# Substitutions in a nanobody against an HMA domain-containing protein

The target is an HMA domain-containing protein from the Parcubacteria group.

Target sequence: MAIIKKKYNVEGMHCGACATGIQMYLSNTDGVKNVSVDYNSKKAEVEYDDAKISDEGIAKAVSELGYTIKPE

Starting nanobody, numbered sequentially along the chain: EVQVVESGGGLVQPGGSLRLSCAASGFIFDEDSTVIAWYRQAPGNQHERVAIIFHRDIAAYRDSVKGRFTISRDNAKNTGYLQMNSLKSEDTAVYYCATYDVDEESNSNVHEYWGQGTQVTVSS

The predicted pose of the binder on its target:
């Protein structure tokens, strides 16, 4: 297992609550250890266990909310 | 003063249903600035978020409750809801409502308000 810390660009957010909602949802996703999502910069930083979830898994979770997340 | 009060918990048999309510006072729910989440904690476990509703009623659920639980809110009544159907023994926990008031143009100022929790026990 490896703990990965990676930065992403987030698209589709229209207000601060969008960022908070994404952050809260990802924080409860299996394999995700820490999340910060910033509305003003449109960036996210995710710390995750790559044995449990991947970049693709994180992107899928975010897309379920109607937003898009892409690696920097 | 902001208050958040959960209600609707209780003892129910497996397969049963409960509807939890989360009544807030001291601030006004808004579909763009208010996030509502339901958490639960069973003895020996960490808090886990069960459901979240935000931004014009976008709702998301933990996989173990998808299809059984429905989060909703009535902003005119300043109240959130969690409809829990097909309850299982593993749903036994204290359920907490958390409400978040987020600035429209930033998520750096988030005001977080929690209720006291309501016990849900699923037992035959």
């Amino acid at each position: 297992m490896a703990i990965i810390k990676k930065k992403y660009n987030v698209e589709g957010m229209h207000c601060g609550a969008c960022a908070t909602g994404i952050q809260m949802y990802l924080s409860n996703t299996d394999g995700v250890k820490n999340v910060s999502v910033d509305y003003n910069s449109k960036k996210a930083e995710v710390e995750y266990d790559d044995a449990k979830i991947s970049d693709e898994g994180i992107a899928k979770a975010v897309s379920e909310l109607g937003y898009t997340i892409k690696p920097e | 003063e902001v208050q958040v009060v959960e209600s609707g918990g209780g003892l129910v048999q497996p397969g049963g249903s409960l509807r939890l309510s989360c009544a807030a006072s001291g601030f006004i729910f808004d579909e763009d600035s208010t996030v509502i989440a339901w958490y639960r904690q069973a003895p020996g476990n960490q808090h886990e978020r069960v459901a979240i509703i935000f931004h014009r009623d976008i709702a998301a659920y933990r996989d173990s409750v998808k299809g059984r639980f429905t989060i909703s809110r009535d902003n005119a009544k300043n109240t959130g809801y969690l409809q829990m159907n097909s309850l299982k023994s593993e749903d036994t926990a204290v359920y907490y409502c958390a409400t978040y008031d987020v600035d429209e143009e930033s998520n750096s100022n988030v005001h977080e308000y929690w209720g006291q929790g309501t016990q849900v026990t699923v037992s035959s």

All structures and binding effects here are model predictions, and experiments might show something different.

1. The first mutant carries I58R in CDR2, where the isoleucine rests against target L65 and Y67. With I58R in place, predicted binding is about the same as for the starting design, which is retained. The arginine hydrogen-bonds to target Y67 and the backbone of L65 and G66, apparently an even trade of nonpolar contact for polar bonds.

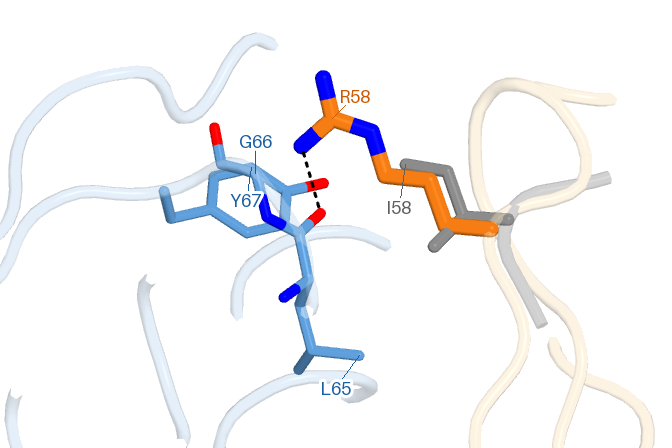
I58R beside target L65, G66 and Y67, with the old side chain gray, the new one orange and target residues blue. Each close-up shows one of several predicted models, with close polar atoms joined by dashes; the text goes by what most predictions agree on, which may be fewer bonds.

2. Y61G and Y100D replace a CDR2 tyrosine that grazes target Y25 and a CDR3 tyrosine that lies against target M24. When both are introduced, the predicted complex is weaker, and they are dropped. No reliable binding pose emerges. Aspartate probably makes a poor neighbor for methionine, although the glycine may also contribute.

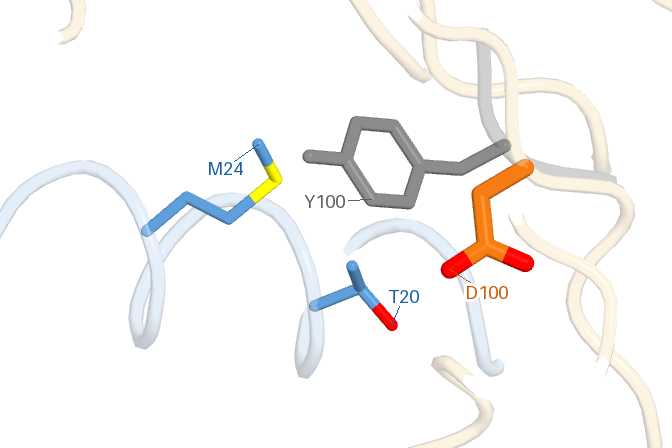
Y100D with target T20 and M24.

3. D32L changes a CDR1 aspartate in light contact with target C15 and A17, while Y100L replaces the ring on target M24. This mutant's predicted affinity decreases, so the starting design stays. Its placement on the target is uncertain. Both mutants lacking Y100 fare worse, suggesting that the ring matters, but neither isolates it.

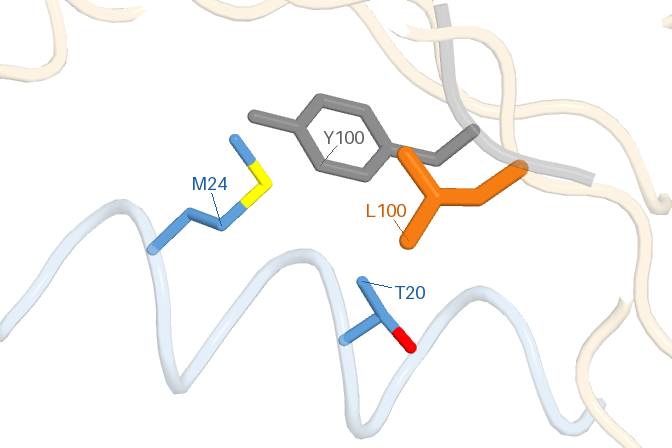
Y100L with target T20 and M24.

4. H55W replaces the CDR2 histidine that sits against target C15 and C18. With tryptophan in place, predicted binding is weaker than for the starting design, and histidine is kept. The mutant cannot be positioned with confidence; the larger ring may not fit beside the cysteines.

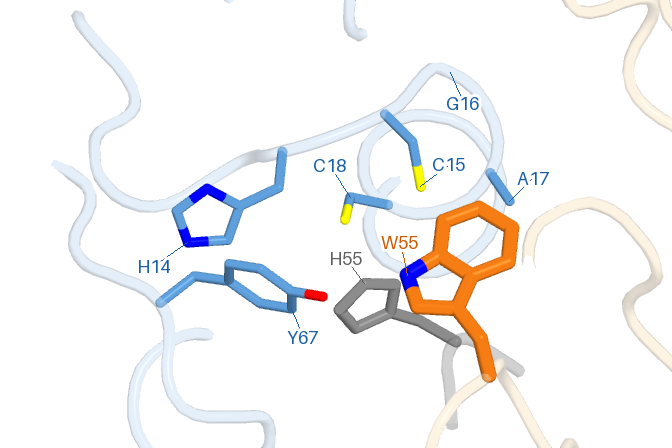
H55W, laid onto the earlier design's pose, near target H14, C15, C18 and Y67.

5. V35I enlarges a CDR1 valine touching target A17 and M24, and S108E changes a CDR3 serine with no steady contact. When the pair is introduced, the predicted complex is tighter, making this the best design so far. I35 also reaches target T20, while E108 lies near the like charge of target D38. Better filling by isoleucine's extra carbon seems the likelier cause, but neither substitution is tested alone. Both are carried forward.

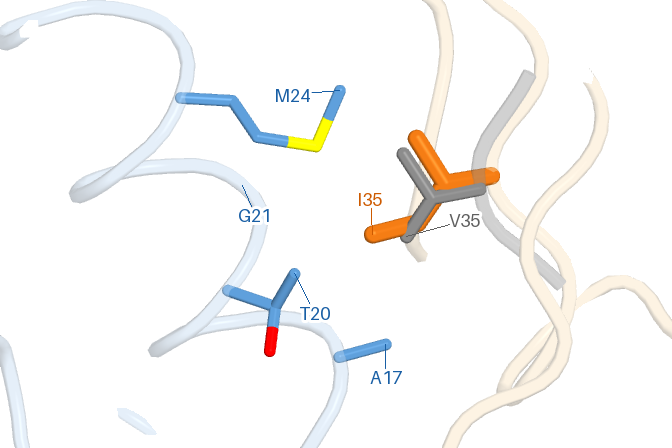
V35I among target A17, T20, G21 and M24.

6. I58R is now made in this new background, replacing the isoleucine against target L65 and Y67. The mutant's predicted affinity is maintained, and the substitution is not adopted. Arginine hydrogen-bonds to target Y67 and the L65 backbone, perhaps just repaying the cost of taking its charged group partly out of water.

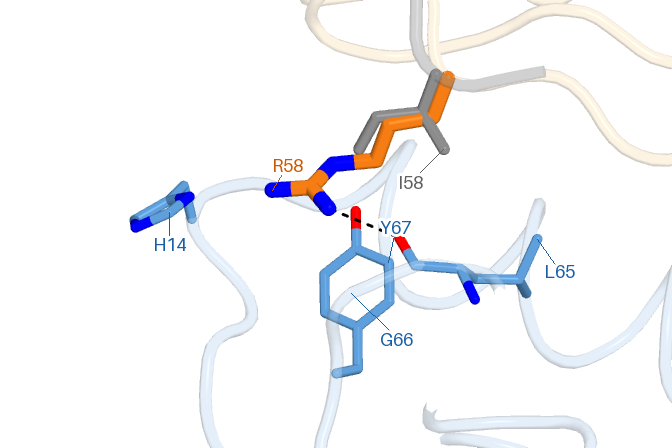
I58R with target H14, L65, G66 and Y67.

7. N107G removes a CDR3 side chain that nestles against target G16 and A19 and hydrogen-bonds to the backbone of target V37 and Y39. With glycine in place, predicted binding is far weaker than for the best design so far, and asparagine stays. G107 offers only a backbone hydrogen bond to target T20. Elsewhere, binder R49 loses its hydrogen bonds to target M24 and N28, and binder D63 nears the like-charged target E64. The asparagine amide probably anchors the loop to exposed target backbone.

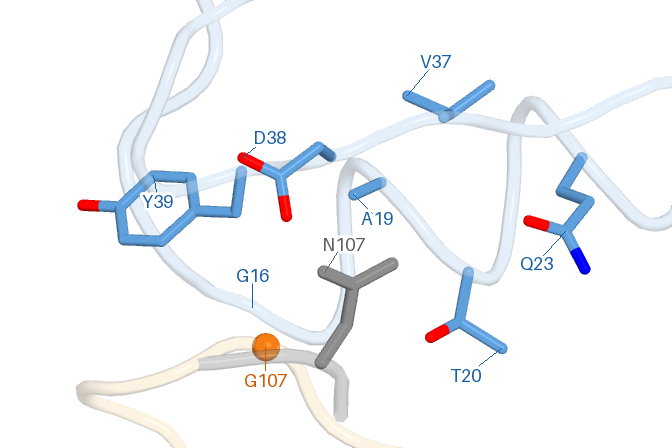
N107G with target G16, A19, T20, V37 and Y39.

8. E104Y and S106L alter CDR3, where E104 shares a backbone-to-backbone hydrogen bond with target G16 and S106 brushes target G16, Y39 and N40. When they are introduced, the modelled complex is far weaker, and both are discarded. No dependable pose is found. Bulkier side chains might distort the loop, but their separate effects are unknown.

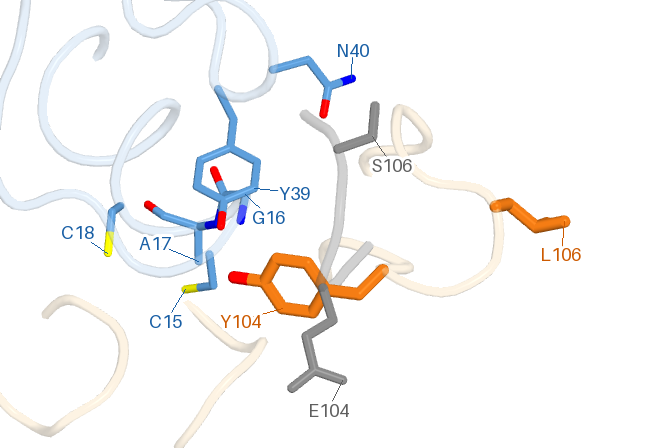
E104Y and S106L, laid onto the earlier design's pose, near target G16, Y39 and N40.

9. I35T changes the residue touching target A17, T20 and M24, and N107F replaces the amide bonded to the backbone of target V37 and Y39. The mutant's predicted affinity falls sharply, and neither substitution is kept. Its binding geometry is unresolved. Phenylalanine cannot supply the amide's hydrogen bonds and threonine makes a nonpolar contact more polar, so either could be responsible.

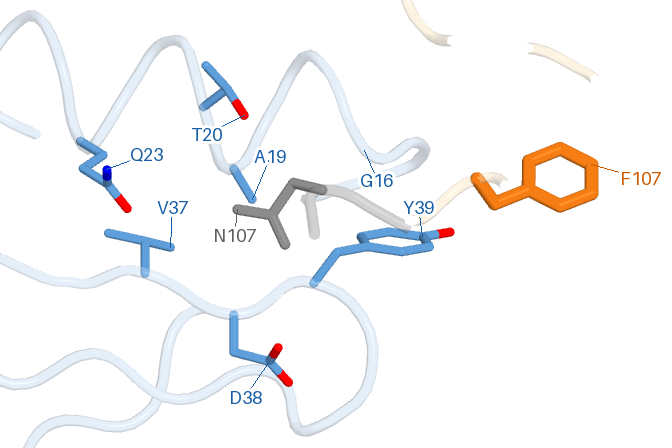
N107F, laid onto the earlier design's pose, near target G16, A19, V37 and Y39.

10. N107M alone replaces the asparagine that spans target G16, A19, V37 and Y39. With methionine in place, computed binding is far weaker than for the best design so far, which stands. M107 touches only target G16, and binder E104 loses its backbone bond to that glycine. Since removing the side chain and making it nonpolar both cost heavily, the amide's hydrogen bonds are probably what counts.

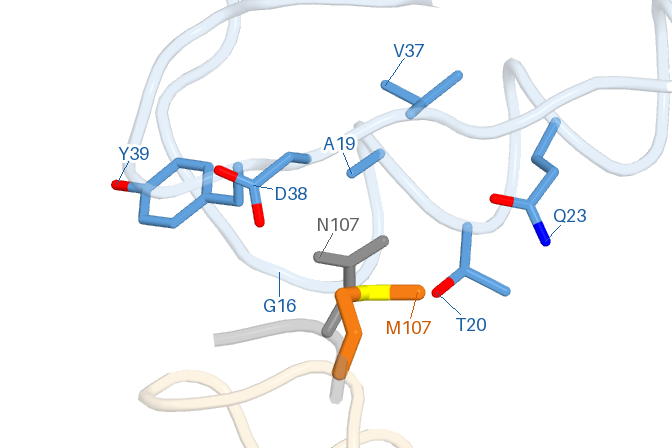
N107M with target G16, A19, V37 and Y39.

11. D30S changes a CDR1 aspartate that has no lasting contact with the target. When it is introduced, the predicted complex is essentially no different, and it is left out. Serine makes no steady contact either, which likely explains the tolerance. Binder D32 gains contact with target C15, while binder R49 loses its backbone hydrogen bond to target N28.

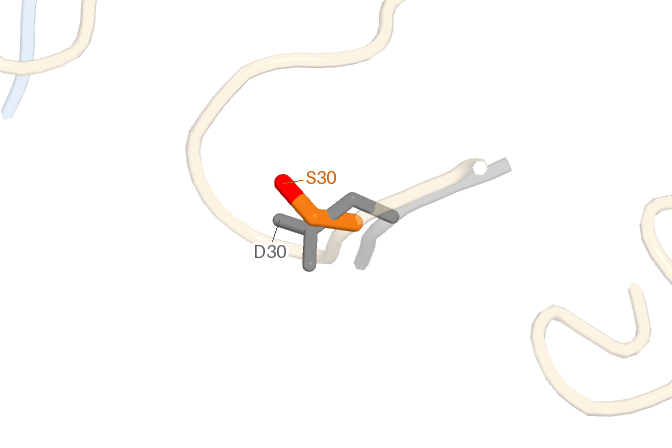
D30S, with no target residue close enough to be drawn.

12. V102Q replaces a CDR3 valine seated on target G16, A17 and T20, at the start of a helix. The mutant's predicted affinity decreases greatly, so valine remains. Glutamine touches target C15 and hydrogen-bonds to the backbone of G16 and A17, but the pose shifts. Binder F54 loses target C18 and Y67, and binder H55 trades C18 for Y67. The new hydrogen bonds apparently cannot make up for the disturbed packing.

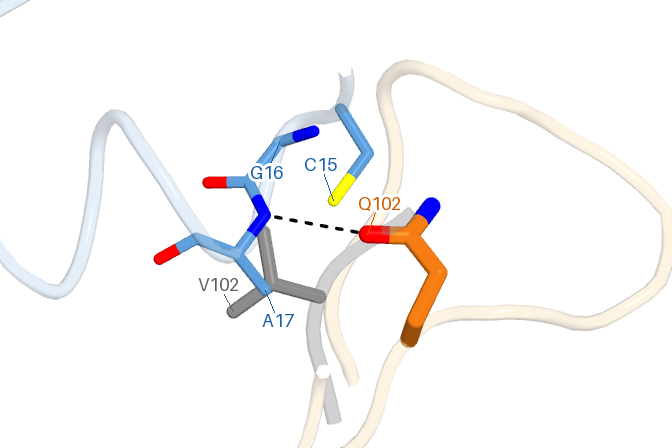
V102Q with target C15, G16 and A17, the old binder laid onto the new pose.

13. I35W puts tryptophan where isoleucine meets target A17, T20 and M24. With I35W in place, predicted binding is far weaker than for the best design so far, and isoleucine is kept. There is no trustworthy pose to inspect, but the space against this helix is probably too small for an indole ring.

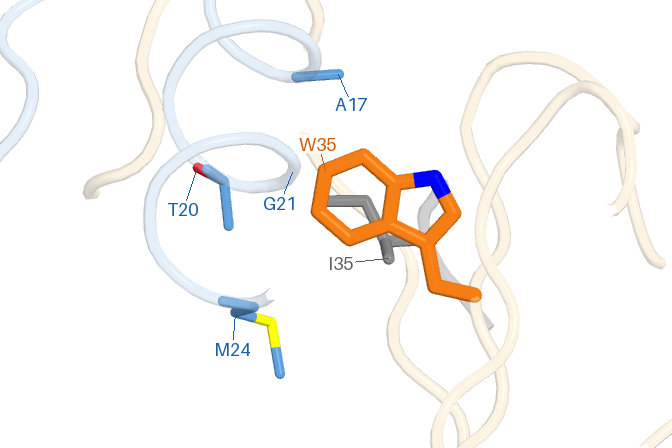
I35W among target A17, T20, G21 and M24.

14. A60G removes a CDR2 methyl group that leans on target Y25. When it is introduced, the predicted complex is tighter, and the mutant becomes the best design so far. G60 only skims target Y25 and L65, so the contacts do not explain the gain. Glycine may let the neighboring backbone settle more comfortably.

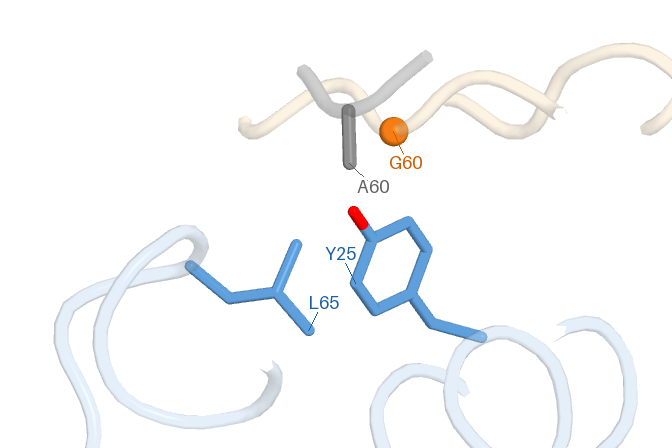
A60G with target Y25 and L65.

15. I58R is tried with G60 now nearby, again replacing the isoleucine on target L65 and Y67. The mutant's computed affinity is about the same, and isoleucine stays. Arginine lies along target Y67 and hydrogen-bonds to it and to the backbone of L65 and G66, seemingly the same even exchange as before.

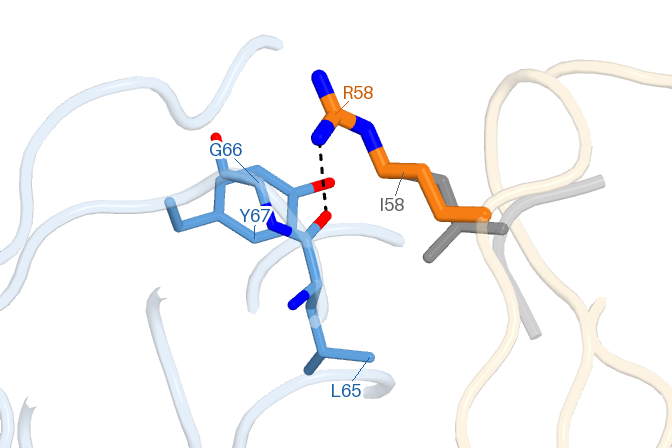
I58R with target L65, G66 and Y67.

16. S33T adds a methyl group to a CDR1 serine in faint contact with target A17. With threonine in place, predicted binding is stronger than for the best design so far, and the substitution is carried forward. Its contact with A17 remains faint, but binder H55 now reaches target H14. The effect may be indirect, with the branched side chain steadying the loops.

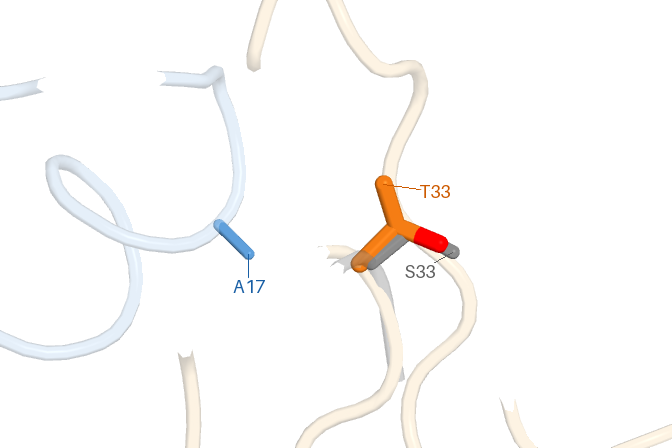
S33T beside target A17.

17. D101E lengthens an acidic CDR3 side chain that makes no consistent target contact. When it is introduced, the modelled complex is about as tight as before, and aspartate is retained. Glutamate likewise finds no steady partner. Binder V102 gains contact with target T20 and binder H55 loses target H14, changes that either cancel or matter little.

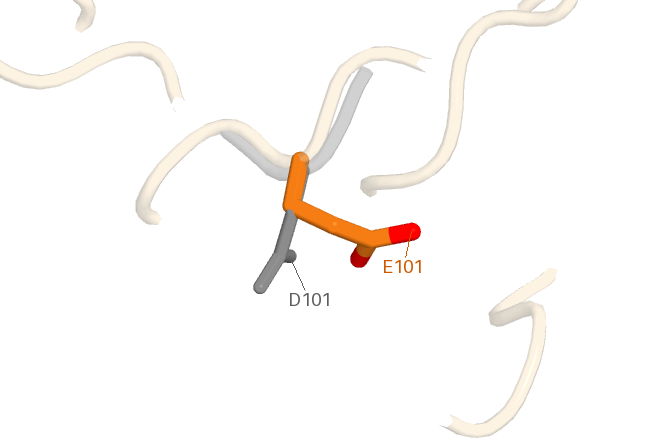
D101E, with no target residue near enough to be shown.

18. I58R is made in the design containing T33, where isoleucine still contacts target L65 and Y67. The mutant's predicted affinity is maintained, leaving the best design so far unchanged. Arginine again hydrogen-bonds to target Y67 and the L65 backbone. Both side chains lie against Y67 in every background tried, which may be why they are interchangeable.

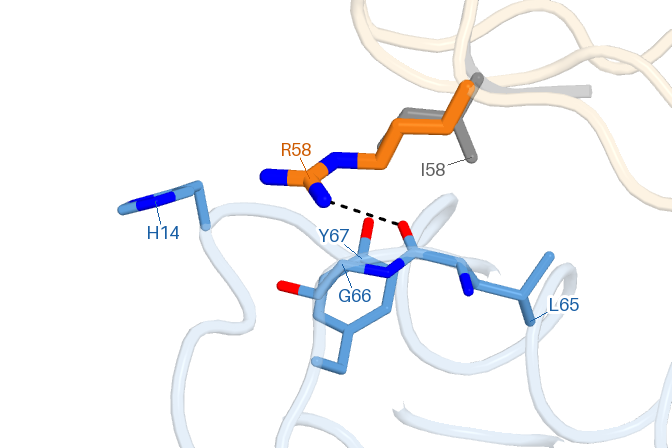
I58R with target H14, L65, G66 and Y67.

The best design overall carries S33T, V35I, A60G and S108E. It is predicted to bind far better than the starting nanobody, and its interface is modelled with confidence.

Final sequence: EVQVVESGGGLVQPGGSLRLSCAASGFIFDEDTTIIAWYRQAPGNQHERVAIIFHRDIAGYRDSVKGRFTISRDNAKNTGYLQMNSLKSEDTAVYYCATYDVDEESNENVHEYWGQGTQVTVSS

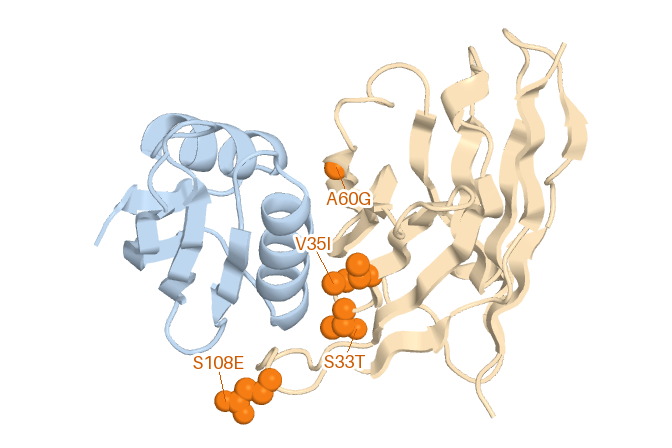
The whole final complex, with the target pale blue, the binder pale orange and the side chains that differ from the start as orange spheres.

The predictions favor a binder that covers the target helix from G16 to N28 with closely fitting, mostly nonpolar side chains. Binder I35, I52 and Y100 gather around target M24, V102 sits on target G16 and A17, and F54 and H55 together cover target C15, C18, L65 and Y67. Hydrogen bonds to the target's backbone flank this patch, from binder N107 to V37 and Y39, from E104 to G16, and from R49 to M24. In the final model, framework R62 also hydrogen-bonds to target N28 and framework K66 forms a salt bridge with target E64, though neither is tested by substitution.

The clearest predicted preferences in the binder are for asparagine at 107, compact valine at 102, a medium aliphatic residue at 35, and histidine over tryptophan at 55. Glycine at 60 and threonine at 33 help despite little direct contact, tyrosine at 100 is probably worth keeping, and position 58 accepts isoleucine or arginine. The predictions disfavor tryptophan at 35 or 55, loss of the amide at 107, and new hydrogen bonds that come at the price of shifting the surrounding interface.